The target was a DUF503 domain-containing protein from Actinomycetota.

Target sequence: MSTGFIGIISLEVRLPGSATLKDRRSALAKIRHGLQERYGAAVAEVGSLDTPSHAQLTAALVQQTAQACDQRVAELERWLEERDVDVTVTQIRTITPEDLA

Starting minibinder sequence: SKAVLKNIDENIGALDALEAAEEDEEEKQLISEMKQALEELKKALKERAKAGGKGSEKIREEILEVLETLFELLAEIKNQDVVAAIVKVFIKML

All structures and effects described here were predicted by computation at the binding interface, and none was measured.

The first candidate carried Glu39→Thr + Leu67→Ser + Glu72→Leu, and one would expect it to bind more tightly than the starting design. Leu72 reached the target's Thr3, where glutamate had made no lasting contact. Ser67 kept the old leucine's contacts with the target's Pro97 and Leu100 but gave up Ala101, and position 39 stayed off the interface. The binder's Glu68 and Phe71 also picked up target Thr3 and Phe5, respectively. Closer engagement of the target's N-terminus may have helped, though no mutation could be credited alone. This candidate became the template, the design on which further mutations were made.

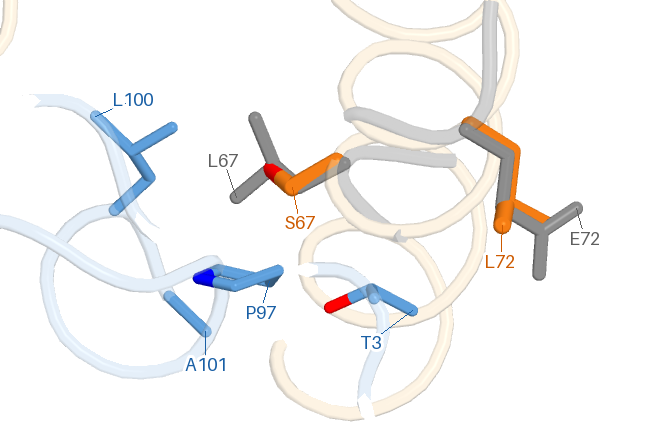
Leu67→Ser and Glu72→Leu near target Thr3, Pro97, Leu100 and Ala101, with old side chains in gray, new ones in orange and target residues in blue. Only one of the repeated predictions is pictured each time, with dashes for its possible hydrogen bonds; the discussion ignores those that don't recur across predictions.

Ser67→Glu + Glu68→Ile + Leu94→Lys, assessed against the target, gave a large predicted loss in affinity. The complex could not be modelled reliably, so the new contacts were unknown. In the template, binder Ser67 lay against target Pro97 and Leu100, Glu68 against Thr3 and Pro97, and Leu94 against Arg93, Ile95, Asp99 and Leu100. Placing charges beside this largely nonpolar surface may have been costly. The template was kept.

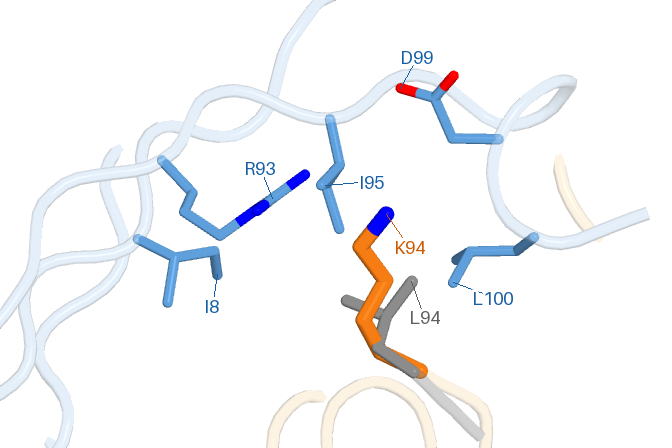
Leu94→Lys, shown with target Ile8, Arg93, Ile95, Asp99 and Leu100.

My read on Glu68→Gly was a probable loss in predicted affinity. Glutamate had rested against the target's Thr3 and Pro97, whereas glycine only grazed Pro97. Glycine offers no side chain and tends to destabilize helices, and either could have mattered here in the binder's third helix. Glu68 stayed.

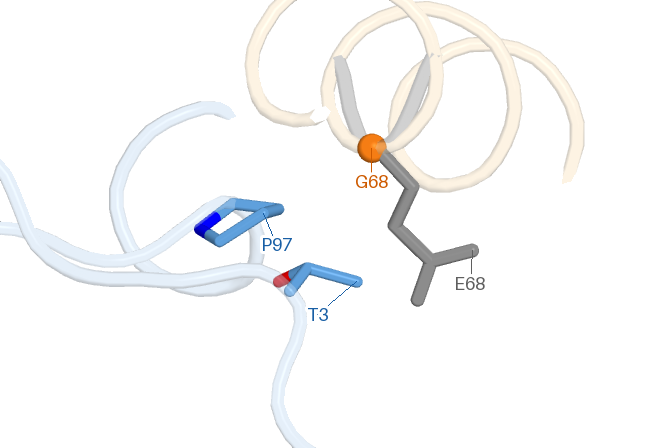
Glu68→Gly beside target Thr3 and Pro97.

For Phe90→His, the computed binding call was much weaker than the template. Phenylalanine, on the binder's fourth helix, had covered the target's Ile6, Ile95 and Leu100, and histidine retained only Leu100. Its smaller, more polar ring was probably a poor match for these aliphatic side chains. The mutation was dropped.

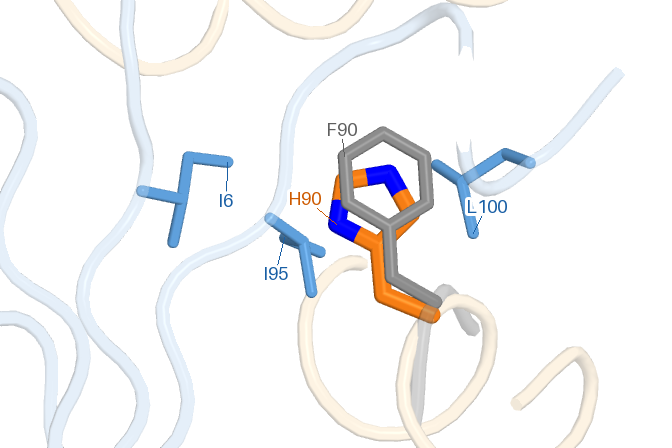
Phe90→His with target Ile6, Ile95 and Leu100.

Ala75→Leu, applied to the template, yielded a binder predicted to hold the target more tightly. Alanine had only brushed the target's Val62, while leucine extended from the third helix to Val62, Gln63 and Gln64. The larger nonpolar side chain apparently filled unused space at the end of a target strand. This candidate became the template.

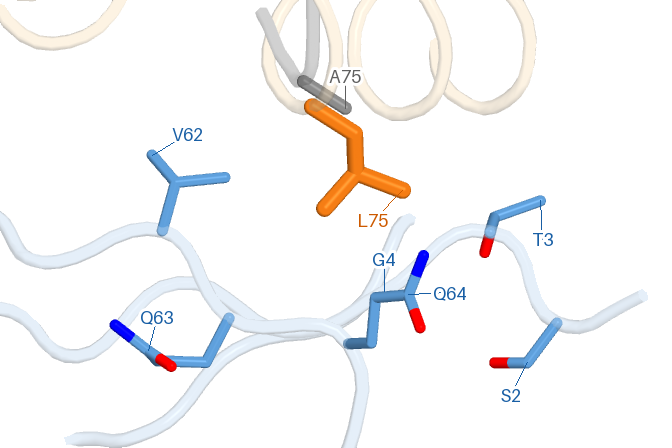
Ala75→Leu among target Ser2, Thr3, Gly4, Val62, Gln63 and Gln64.

One would expect the Phe71→Leu candidate to bind far more weakly than the template. The binder's phenylalanine had bridged both ends of the target chain, contacting Thr3, Gly4, Phe5 and Ile6 on one side and Ile95, Thr96 and Pro97 on the other. Leucine held only Thr3, Ile6 and Pro97. Hydrophobicity alone seemed insufficient where a broad, flat ring had fitted, and Phe71 was retained.

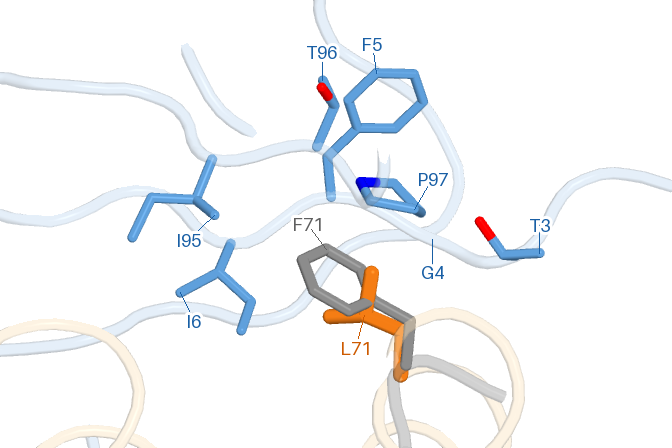
Phe71→Leu with target Thr3 to Ile6 and Ile95 to Pro97.

Arg48→Gln + Leu64→Ile + Phe71→Leu came out with a large loss in computed affinity. Gln48 lacked the hydrogen bond that arginine had made from the second helix to the backbone of the target's Ala101. Ile64 preserved the contacts with target Pro97, Glu98 and Ala101, but Leu71 reached only Ile6 and Pro97. Since Phe71→Leu had been very damaging alone, it could have accounted for the result, leaving the cost of the other mutations unclear. None was kept.

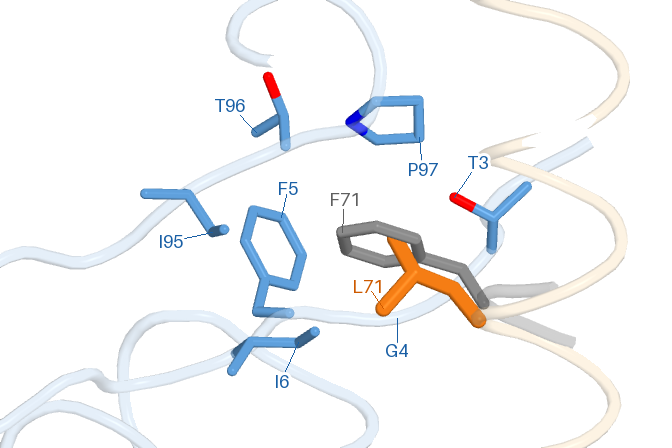
Phe71→Leu in this candidate, with target Thr3 to Ile6 and Ile95 to Pro97.

I read Glu68→Ala as probably making no real difference to predicted affinity. Alanine lost the target's Thr3 but still sat against Pro97, and the binder's Ala84 gained contact with target Ala44. Set beside the glycine result, this suggested that the charge was dispensable, and that a helix-friendly residue able to reach Pro97 was enough. The template kept Glu68.

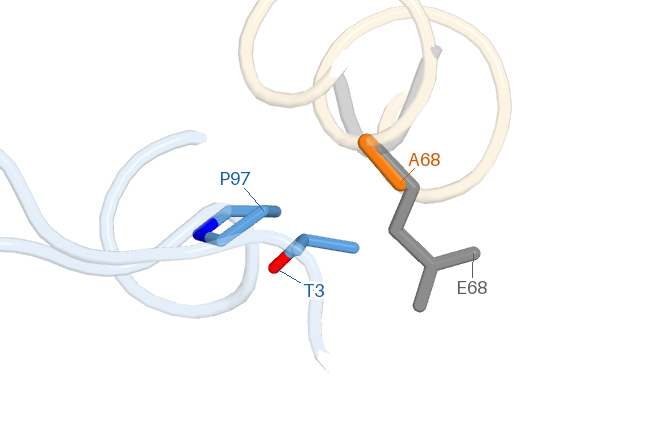
Glu68→Ala beside target Thr3 and Pro97.

With Ile63→Leu + Leu64→Ser + Leu72→Phe, modelled binding was judged greatly weakened. Leu63 still met the target's Ala101. Ser64, however, gave up Pro97 and Glu98 and scarcely reached Ala101, while Phe72 made only glancing contact with Thr3. The binder's Arg60 and Phe71 also lost Ala101 and Thr3, respectively. Losing the leucine that covered the target's C-terminal helix was a plausible cause, but it was not tested alone. The candidate was set aside.

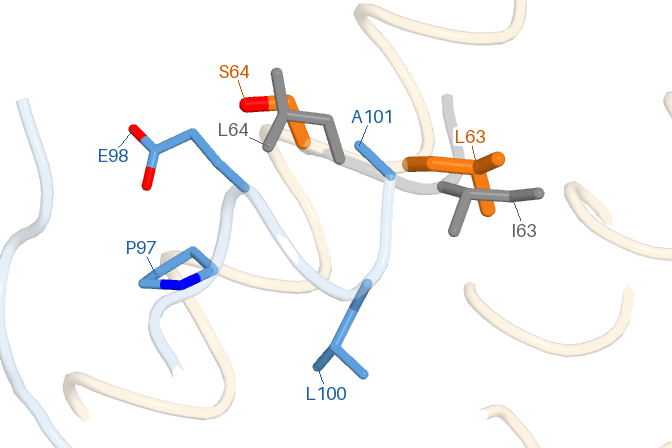
Leu64→Ser and Ile63→Leu near target Pro97, Glu98, Leu100 and Ala101.

Introducing Ala44→Leu + Gln80→Lys + Ile91→Glu produced a binder with tighter predicted binding. Gln80 had hydrogen-bonded to the backbone of the target's Ala42; lysine bonded instead to the backbone of Gly40 and lay along Gly40 and Ala42. Ile91 had simply touched target Thr58, whereas glutamate also hydrogen-bonded to it, contacted Ile8 and formed a salt bridge with Arg93. Binder position 44 made no persistent target contact with either side chain. The polar pairings in the fourth helix offered a likely explanation, though their shares could not be separated. All three mutations entered the template.

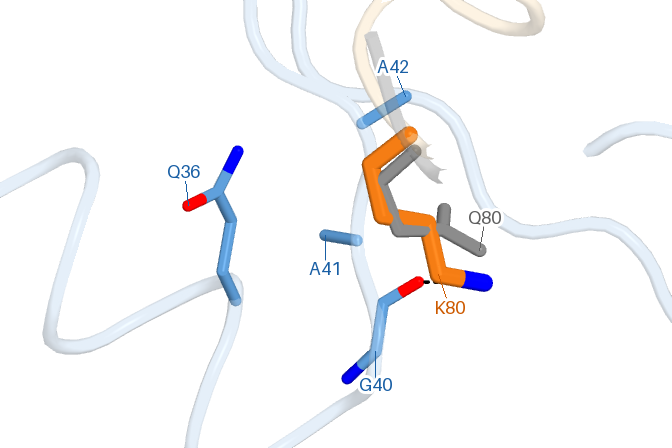
Gln80→Lys with target Gln36, Gly40, Ala41 and Ala42.

Phe71→Ile + Leu75→Val + Lys88→Gln would be expected to bind much more weakly than the new template. Ile71 retained only the target's Gly4, Ile6 and Pro97. Val75 kept Gln64 but lost Gly4, Val62 and Gln63, and Gln88 hardly reached target Ala44, which lysine had covered. The binder's Glu91 also lost its hydrogen bond to Thr58. The shorter side chains probably left gaps at several points, and the template stood.

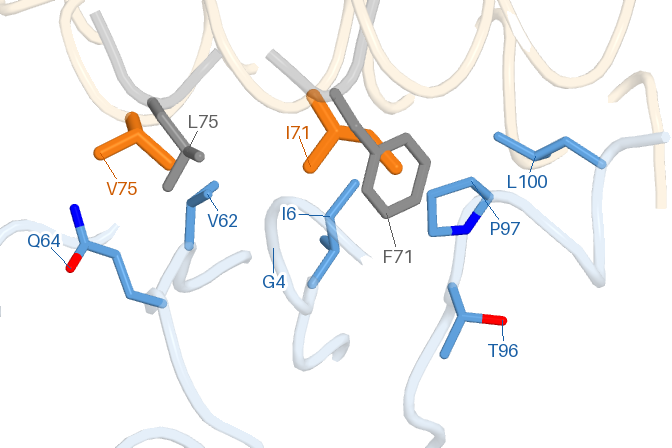
Phe71→Ile and Leu75→Val with target Gly4, Ile6, Val62, Gln64, Thr96, Pro97 and Leu100.

Leu72→Ile, evaluated against the target, showed essentially no change in predicted affinity. Both isomers contacted the target's Thr3, although the binder's Leu75 no longer reached Gly4. This spot beside the target's N-terminus appeared to accept either branching pattern. Leu72 remained.

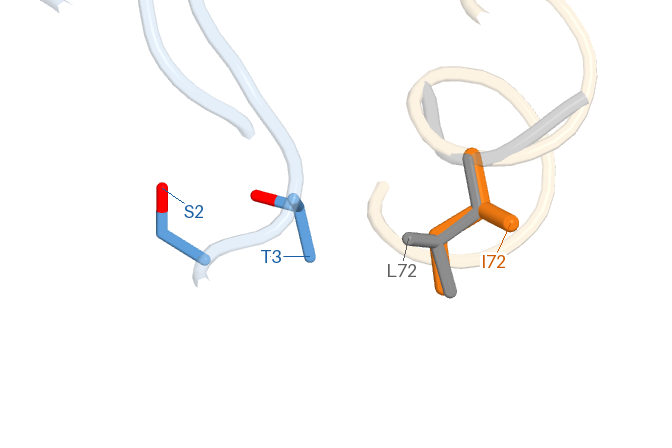
Leu72→Ile near target Ser2 and Thr3.

My reading of Phe71→Leu + Lys80→Asp + Leu94→Met was a steep drop in predicted affinity. Leu71 touched only the target's Ile6, Thr96 and Pro97. Asp80 exchanged the Gly40 backbone hydrogen bond for one to target Gln36, and Met94 kept Ile95 but lost Asp99 and Leu100. With the ring at position 71 gone again, the other mutations could not be judged individually. The candidate was not carried forward.

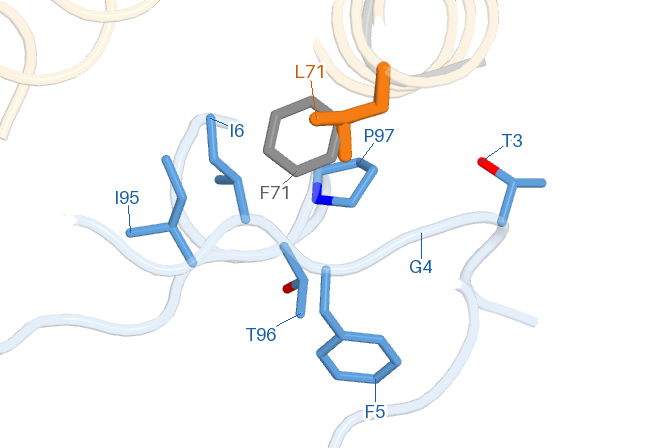
Phe71→Leu as modelled in this combination, with target Thr3 to Ile6 and Ile95 to Pro97.

The computed call on Lys80→Glu was binding far weaker than the template's. Like aspartate, glutamate hydrogen-bonded to the target's Gln36 and stayed against Ala42, but lost Gly40. Lysine and the original glutamine can both donate a hydrogen bond to a backbone carbonyl, which a charged carboxylate cannot. That difference, or the reversal of charge itself, may explain why the Gln36 bond did not compensate. Lys80 was kept.

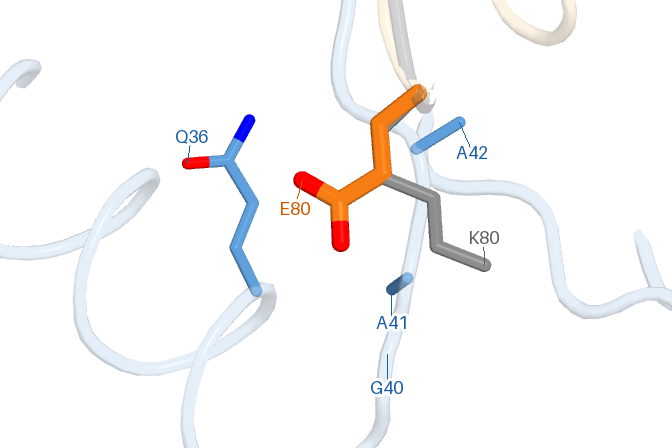
Lys80→Glu with target Gln36, Gly40, Ala41 and Ala42.

Ser67→Trp, made on the template, gave a looser binder in the prediction. Tryptophan touched the same target residues as serine, Pro97 and Leu100, but the surrounding contacts shifted. The binder's Arg48 lost its hydrogen bond to Ala101, and Phe71 lost Thr3 and Phe5 while gaining Leu100. Despite new contacts from binder Val87 to target Ala44 and Thr58, the bulky ring seemed to have nudged the binder into a poorer fit. Ser67 stayed.

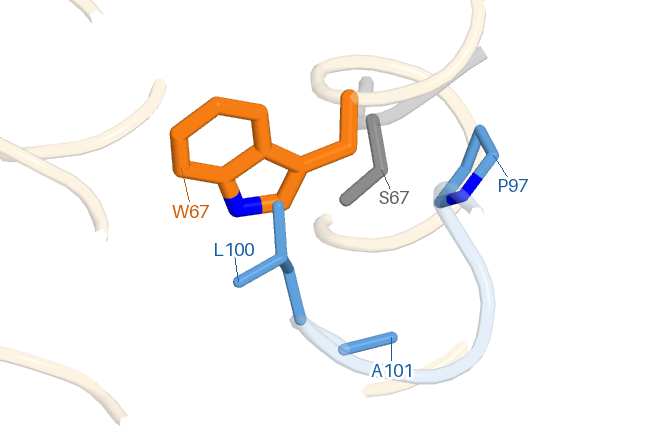
Ser67→Trp beside target Pro97, Leu100 and Ala101.

One would expect Glu68→Leu + Leu72→Ile + Ala84→Val to bind far less tightly than the template. Val84 made firmer contact with the target's Ala42 and Ala44 than alanine had. But Leu68 kept only Pro97, Ile72 just skimmed Thr3, and the binder's Phe71 and Leu64 lost Thr3 and Ala101, respectively. Leu72→Ile had been neutral alone, which pointed to the other mutations or to the combination. The contacts did not clearly explain so large a loss, and the candidate was discarded.

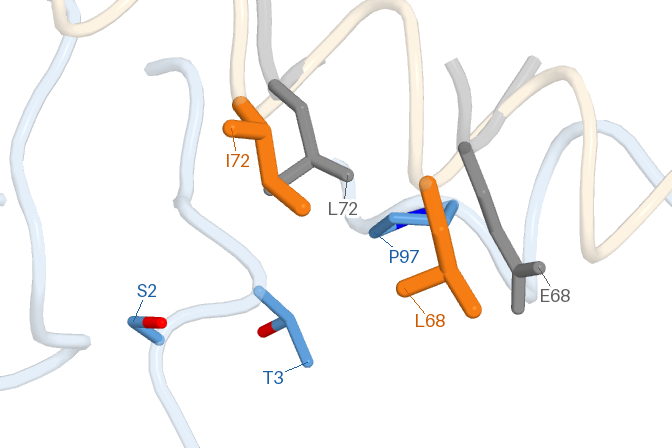
Glu68→Leu and Leu72→Ile near target Ser2, Thr3 and Pro97.

The best design overall was the tenth candidate, carrying Glu39→Thr + Ala44→Leu + Leu67→Ser + Glu72→Leu + Ala75→Leu + Gln80→Lys + Ile91→Glu. Its interface was modelled with confidence, and its predicted binding was far better than the starting design's.

Final sequence: SKAVLKNIDENIGALDALEAAEEDEEEKQLISEMKQALTELKKLLKERAKAGGKGSEKIREEILEVSETLFLLLLEIKNKDVVAAIVKVFEKML

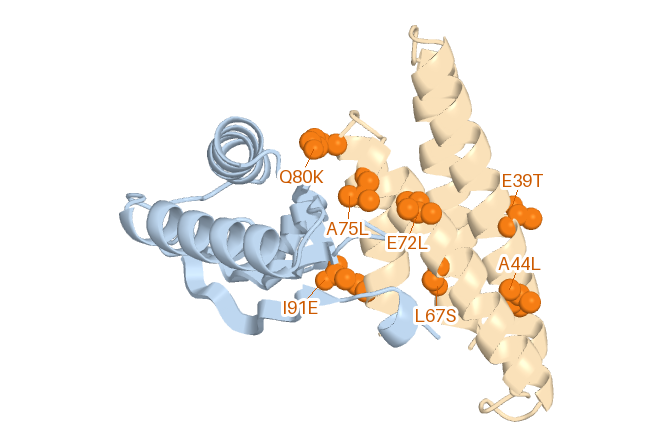
The whole final complex, with the target in pale blue, the binder in pale orange and side chains that differ from the start as orange spheres.

Taken together, the predictions favored a binder whose third and fourth helices covered the target's strands and both chain ends. The clearest preferences were for phenylalanine at binder position 71, spanning target Thr3 to Ile6 and Ile95 to Pro97, and at position 90, against Ile6, Ile95 and Leu100. Leucine was favored at 75, reaching Val62 to Gln64, and lysine at 80, donating a hydrogen bond to the Gly40 backbone. Support for Glu91, paired with target Thr58 and Arg93, and for leucines at 64 and 94 along the target's C-terminal end came only from combined mutations. Position 67 suited serine, 68 accepted glutamate or alanine, and 72 took leucine or isoleucine.

The predictions argued against an aliphatic side chain at 71, histidine at 90, an acid at 80, glycine at 68 and a residue as bulky as tryptophan at 67. They favored closely fitted nonpolar side chains over the target's hydrophobic patch, with charged residues placed where a complementary partner lay within reach.